# Designing a Minibinder for a CI Repressor Domain

How can a small helical protein cover a patch of aliphatic and aromatic side chains while also satisfying the charges and exposed backbone around it? Burying nonpolar surface is generally favorable, but polar groups that lose their water need new partners. This was the problem posed by a site on the bacteriophage CI repressor N-terminal domain-containing protein from Micrococcales.

Target sequence, possibly one domain of the protein: MTYLEQLRSNIGAEIGRRGLTYQAAAEALGISKGTFSAKLHGRVQRSSRASFRLDELMRLARWLGVPFSTLVAGFDEAELLEDELVSAS

Starting minibinder: MSEEELREVFEAFREIAEKNLPGGKRFFKEVEREYEKRKSKAKTLKEKLELFFDILVDKLIKNYGKGKNKKSKRKALRAKFRAFVALVD

A model of the two together, with the target as the first chain:
């Protein structure tokens, strides 16, 4: 799983965990639900890959009530400090 | 990207380091010190972010890197942080 896939998954998980909707998230960012969904799934729009901007990620974190660090985590020390033996897989 | 957004990114990674790494506060001060020495070489805010992440990767590996997989962990961390930088317009 790439970092961007993990980031999008984190966003979706935090929305779902709180019982919120993609419509509400789109409204928090000031974009359409369709645009939000494209960014969330990494879909190509108008021959370019849709992607959240950094300012949009910061707004999402504030709207969700989570630290920005929590939202963008997934590159952290676990991969560095973890032994090569992955017991779960 | 604004100066405030860059500061928020630095703070997010400070929080991640302090929470999750042994000696993370001291570690992050080393990152900040090296960044301050080198920041004049980065002209744009995106370049400053790239510099910050390059320093972060190098120091993560130096202070916490283990064993025979150090090169592959460095490569993975670089790829993740480059994906993060790609979110900046």
């Amino acid at each position: 799983m790439t970092y961007l896939e993990q980031l999008r998954s984190n966003i979706g998980a935090e929305i779902g965990r709180r019982g919120l909707t993609y419509q509400a998230a789109a409204e928090a960012l000031g974009i359409s639900k369709g645009t939000f969904s494209a960014k969330l799934h990494g879909r190509v729009q108008r021959s370019s890959r849709a992607s959240f901007r950094l300012d949009e990620l910061m707004r999402l974190a504030r709207w969700l009530g989570v630290p920005f660090s929590t939202l963008v985590a997934g590159f952290d020390e676990a991969e560095l400090l973890e032994d090569e033996l992955v017991s779960a897989s | 990207m604004s100066e405030e957004e860059l500061r928020e990114v630095f703070e997010a990674f400070r929080e991640i380091a302090e929470k999750n790494l042994p000696g993370g506060k001291r570690f992050f001060k080393e990152v900040e010190r090296e960044y301050e020495k080198r920041k004049s070489k980065a002209k744009t805010l995106k370049e400053k972010l790239e510099l910050f992440f390059d320093i972060l990767v190098d120091k993560l590996i130096k202070n916490y890197g283990k064993g025979k997989n150090k090169k592959s962990k460095r490569k993975a961390l670089r790829a993740k942080f480059r994906a993060f930088v790609a979110l900046v317009d």

Every structure here, like every gain, loss or lack of change, was computed rather than measured.

At the start, binder helix 1 lay against target Leu54, Met58, Phe68, Ser69 and Phe75, while helix 4 met target Tyr3, Leu4, Leu54, Val72, Phe75 and Leu80. Each candidate was made by mutating the parent, the best binder design up to that point.

## Helix 4 and the loop around target Phe75

The first candidate, Ala42Gly/Lys80Arg, scored above the starting design. On binder helix 4, Lys80 had rested against target Tyr3. Arginine kept that contact, reached target Phe75, and hydrogen-bonded to target Gln6 and the backbone of Ala73 and Gly74, although binder Lys73 lost target Leu80. A guanidinium group donates hydrogen bonds in several directions, which plausibly suited the exposed loop. Binder loop position 42 had no lasting contact before or after, but neither mutation was tested alone. Both were carried forward.

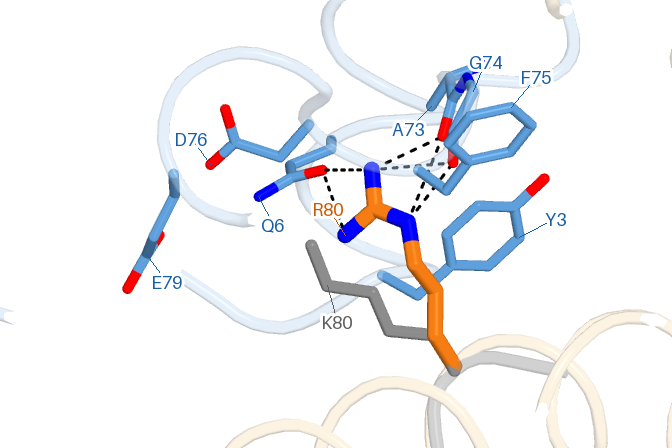
Lys80Arg near target Tyr3, Gln6, Ala73, Gly74 and Phe75, with the old side chain gray, the new one orange and target residues blue. Throughout, dashed lines are the polar contacts of just the one model drawn; some don't hold up in repeat predictions, and the text doesn't count them.

## Helix 1 and the surface around target Ser69

Ile16Trp ranked far lower than the new parent. The helix 1 isoleucine had touched target Ser69 and Phe75; tryptophan kept both and added target Glu77. Along the helix, however, binder Glu8 lost its salt bridge to target Arg62, Ala12 left target Ser69, and Glu5 left target Met58 and sat near the like charge of target Asp55. The bulky indole probably shifted the helix.

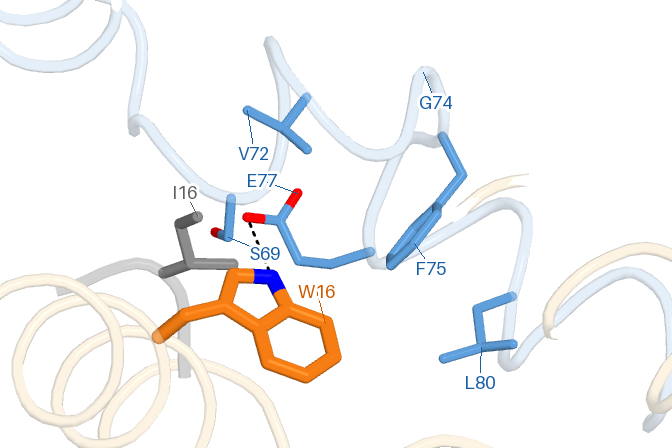
Ile16Trp with target Ser69, Val72, Phe75 and Glu77.

Predicted affinity was lower for Glu5Ala/Glu15Gln. Both helix 1 positions kept their partners: residue 5 still touched target Met58, and residue 15 still hydrogen-bonded to target Ser69. Elsewhere, binder Glu8 gained target Phe68 and binder Leu60 lost target Phe75. These changes did not clearly explain the result.

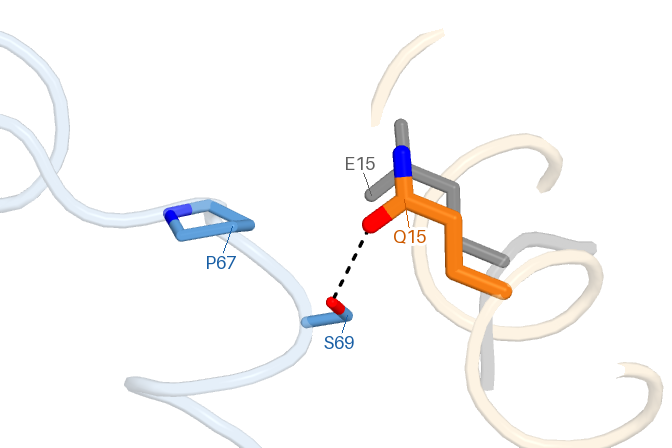
Glu15Gln beside target Pro67 and Ser69.

Ala12Thr/Asp89Trp was computed to be strongly unfavorable. In the parent, Ala12 on helix 1 fitted against target Phe68 and Ser69, while the terminal Asp89 grazed target Arg49 and Arg53. The candidate could not be placed reliably on the target. A branched threonine may have crowded the helix, or tryptophan may have suited the arginines poorly.

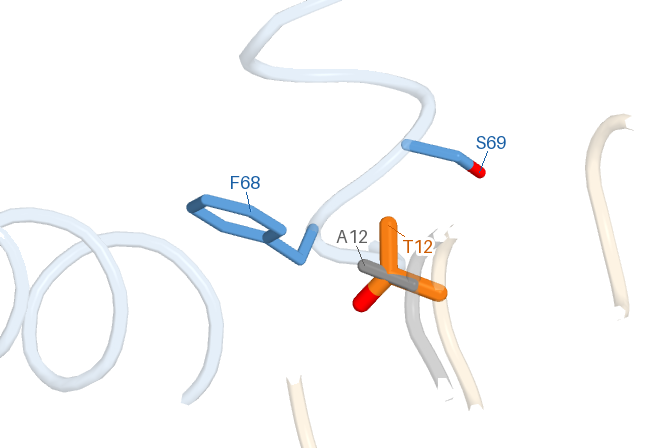
Ala12Thr with target Phe68 and Ser69.

## Helices 3 and 4 around target Phe75 and Leu4

Phe81Ala was predicted to stabilize the complex. Position 81, on binder helix 4, touched target Phe75 with either side chain. With the binder's ring removed, its Phe53 also reached target Phe75 and its Leu87 reached target Leu54, although its Ile16 and Leu60 lost Phe75, and Leu60 also lost target Leu80. The smaller residue may have let the target's ring settle between the helices. This candidate became the parent.

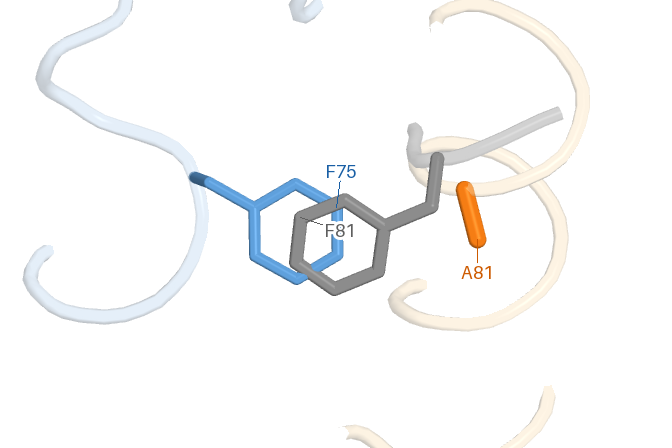
Phe81Ala next to target Phe75.

Ala12Ser/Phe53Met/Lys73Arg scored far below that parent. Binder Ser12 retained target Ser69 but lost alanine's contact with target Phe68. On helix 3, Met53 still touched target Phe75, but binder Leu56 and Ala81 no longer did. On helix 4, Arg73 kept lysine's salt bridge to target Asp83 and added a hydrogen bond to the backbone of target Leu80. The polar gains apparently failed to repay the lost nonpolar packing.

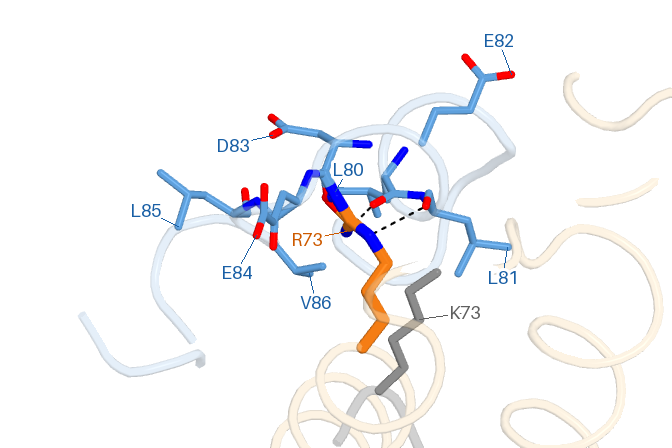
Lys73Arg with target Leu80, Leu81 and Asp83.

Gly65Ala/Lys75Glu/Ala83Glu ranked higher than the parent. On binder helix 4, Ala83 had simply touched target Leu4; glutamate preserved this and hydrogen-bonded to the backbone of target Tyr3 and Leu4. Those residues begin a helix, where unpaired amide NH groups welcome a carboxylate. Such capping was a plausible source of the gain, though it was not isolated. Binder positions 65, in a loop, and 75, on helix 4, made no persistent contact in either form. All three mutations were kept.

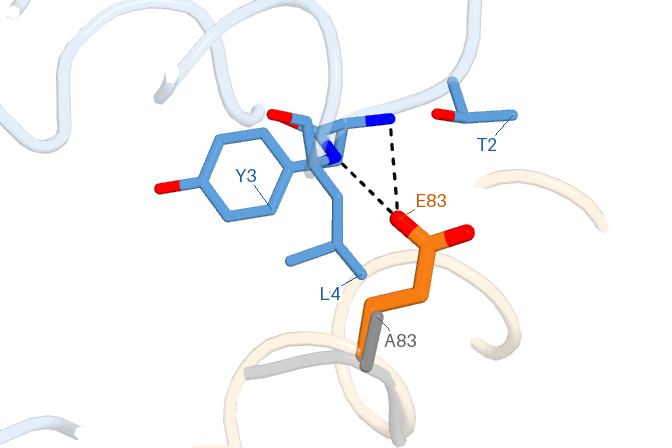
Ala83Glu beside target Thr2, Tyr3 and Leu4.

## The charged margins and the target's Phe75 loop

Leu21Arg/Asn69Leu was predicted to destabilize the complex greatly. Both mutations lay in binder loops, and position 69 never engaged the target steadily. Leu21 had only brushed target Asp76, whereas arginine formed a salt bridge with it. Meanwhile, binder Leu77 and Ala81 lost target Phe75, and binder Ile16 exchanged target Ser69 for Ala73. The new ion pair may have come at the expense of better packing.

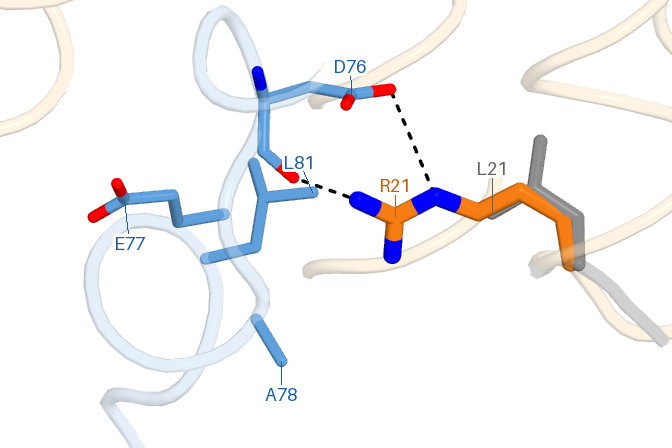
Leu21Arg near target Asp76, Glu77 and Leu81.

For Leu60Tyr/Arg80Leu, predicted affinity was much lower. The parent's Leu60, on helix 3, touched target Phe75, and its Arg80 lay against target Tyr3 and Phe75 while bonding to the loop backbone. No dependable binding arrangement emerged for the candidate. A leucine side chain cannot supply those hydrogen bonds, and tyrosine may have crowded the target's ring.

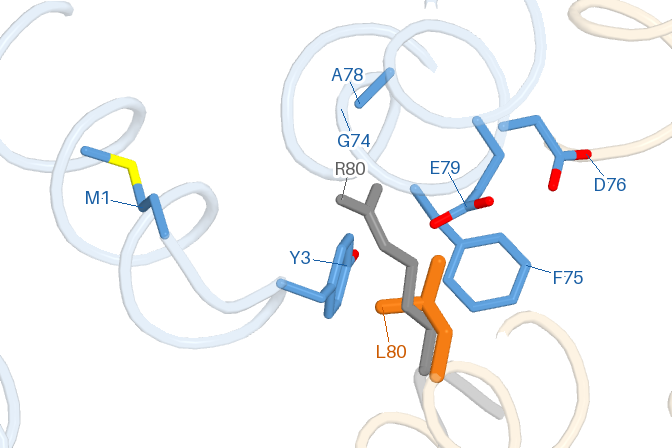
Arg80Leu with target Tyr3, Gly74 and Phe75.

Gly67His/Asp89Glu scored below the parent. Binder Asp89 had rested on target Arg53, which the longer glutamate only skimmed, and binder loop position 67 had no steady partner either way. A looser terminal contact or the loss of glycine's flexibility could have been responsible.

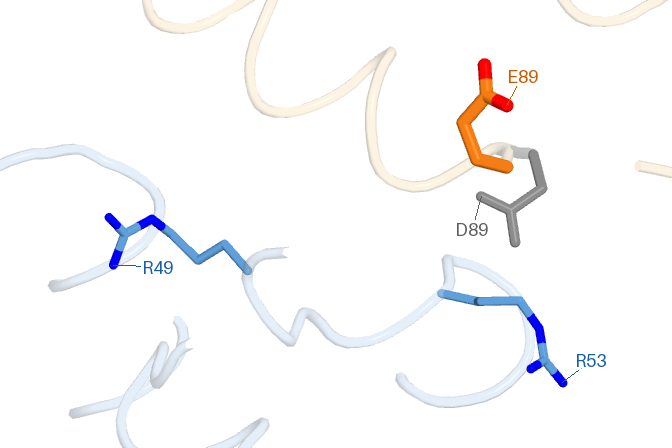
Asp89Glu near target Arg49 and Arg53.

Asn20Asp/Leu60Phe/Ala76Gln was computed to be unfavorable. On binder helix 1, Asn20 had lacked a regular partner, and aspartate put a negative charge near target Asp76 and Glu77. Binder residue 60 traded target Phe75 for Asp76, while Gln76 on helix 4 gained only a glancing contact with target Glu79. Charge repulsion and a mismatched aromatic contact were both likely costs.

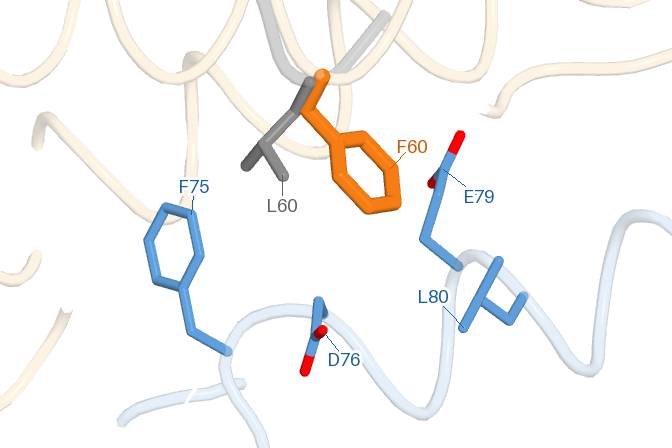
Leu60Phe with target Phe75, Asp76, Glu79 and Leu80.

## The contact faces of helices 1 and 4

Ala12Lys ranked far lower than the parent. Alanine's methyl group had sat against target Phe68 and Ser69, and with lysine there was no trustworthy model of the complex. This single mutation suggested that the space could not accept a long, charged side chain.

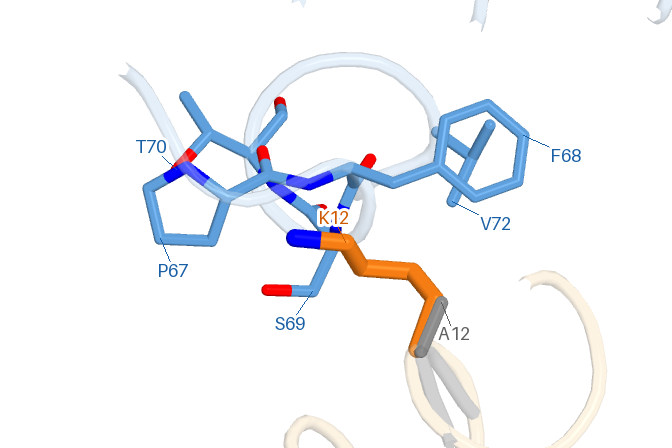
Ala12Lys laid onto the parent's pose, with target Pro67, Phe68, Ser69 and Val72.

Glu15Val/Asn20Lys/Ala81Gln scored far below the parent. Binder Val15 still touched target Ser69 but lost glutamate's hydrogen bond, while Lys20 gained a salt bridge to target Asp76. Binder Gln81 gave up target Phe75 for a hydrogen bond to target Glu77, and binder Leu77 lost Phe75 too. A polar amide probably suited the ring's surroundings poorly, though its effect could not be separated from the others.

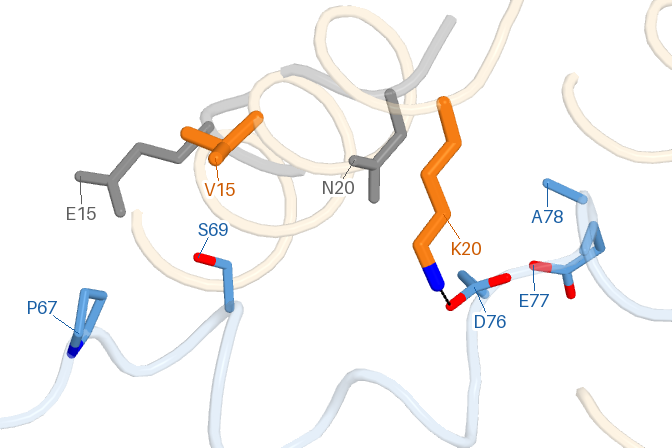
Asn20Lys and Glu15Val with target Pro67, Ser69, Asp76 and Glu77.

With Ala12Asp, predicted affinity was much lower. Alanine's fit against target Phe68 and Ser69 gave way to a complex too uncertain to interpret. Threonine, serine, lysine and aspartate are all larger and more polar than alanine, so size, polarity or both may have mattered at binder position 12. Only the charged pair were tested alone.

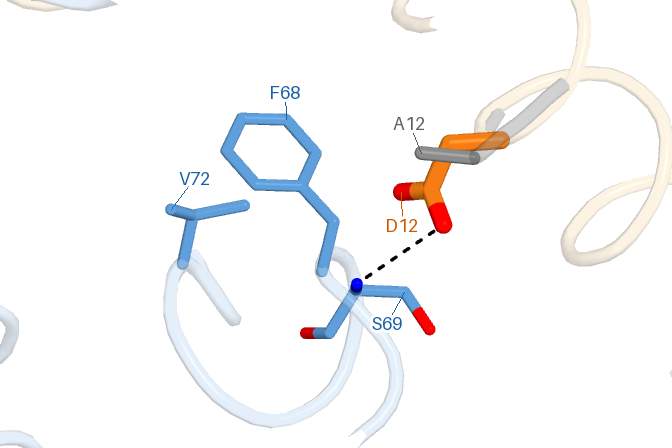
Ala12Asp with target Phe68, Ser69 and Val72.

Asn20Arg/Arg80Pro was predicted to destabilize the complex. Binder Arg20 made only faint new contact with target Gly74 and Glu77. Binder Pro80 stayed against target Tyr3 and Phe75 but lost the hydrogen bonds to the backbone of target Gly74 and Phe75. That loss, perhaps with proline's strain on helix 4, offered a reasonable explanation.

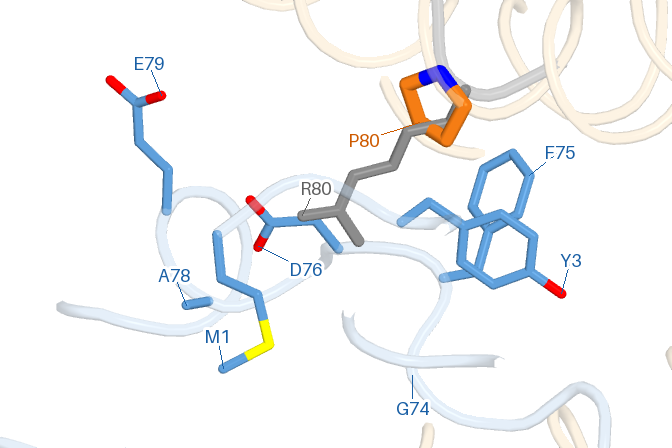
Arg80Pro beside target Tyr3, Gly74 and Phe75.

Val9Lys was computed to be highly unfavorable. The valine on binder helix 1 had nestled against target Leu54, and the lysine variant had no well-defined placement. Burying a charge against this nonpolar surface was the likely penalty.

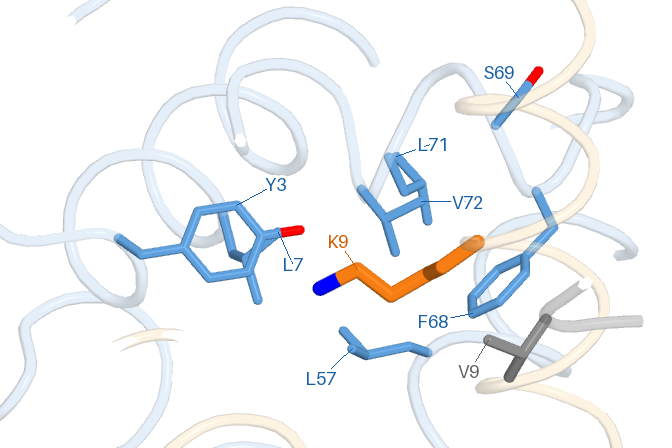
Val9Lys laid onto the parent's pose, with target Tyr3, Leu7, Leu57, Phe68 and Val72.

## The interface as a whole

The best design came from the seventh candidate and carried Ala42Gly/Gly65Ala/Lys75Glu/Lys80Arg/Phe81Ala/Ala83Glu. It ranked far higher than the starting design, and its interface was predicted with confidence.

Final minibinder: MSEEELREVFEAFREIAEKNLPGGKRFFKEVEREYEKRKSKGKTLKEKLELFFDILVDKLIKNYAKGKNKKSKREALRARAREFVALVD

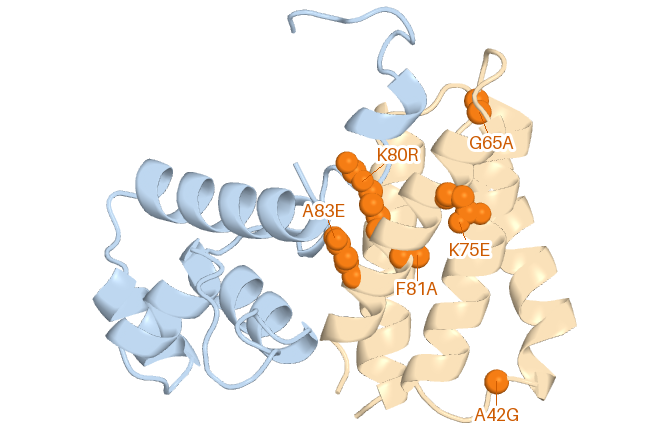
The final complex, with the target pale blue, the binder pale orange and side chains that differ from the start as orange spheres.

The predictions favored a nonpolar enclosure for target Phe75, built from binder Phe13, Phe53, Leu56, Val57, Leu60 and Leu77, with a small alanine at 81. Binder Phe84, Leu87 and Val88 covered target Leu54, though they were never varied. On helix 1, the preferred residues were a nonpolar valine at 9, alanine at 12 and isoleucine rather than tryptophan at 16, flanked by Glu8 pairing with target Arg62 and Glu15 bonding to target Ser69.

Around this core, the predictions favored side chains that satisfied the target's backbone: arginine at binder position 80 for the loop, and glutamate at 83 for the start of the helix, each introduced alongside other mutations. They disfavored charge at binder positions 9 and 12, great bulk at 16 and, less certainly, aromatic rings at 60 or an acid near target Asp76 and Glu77. They also argued against gaining peripheral salt bridges at the cost of packing around target Phe75.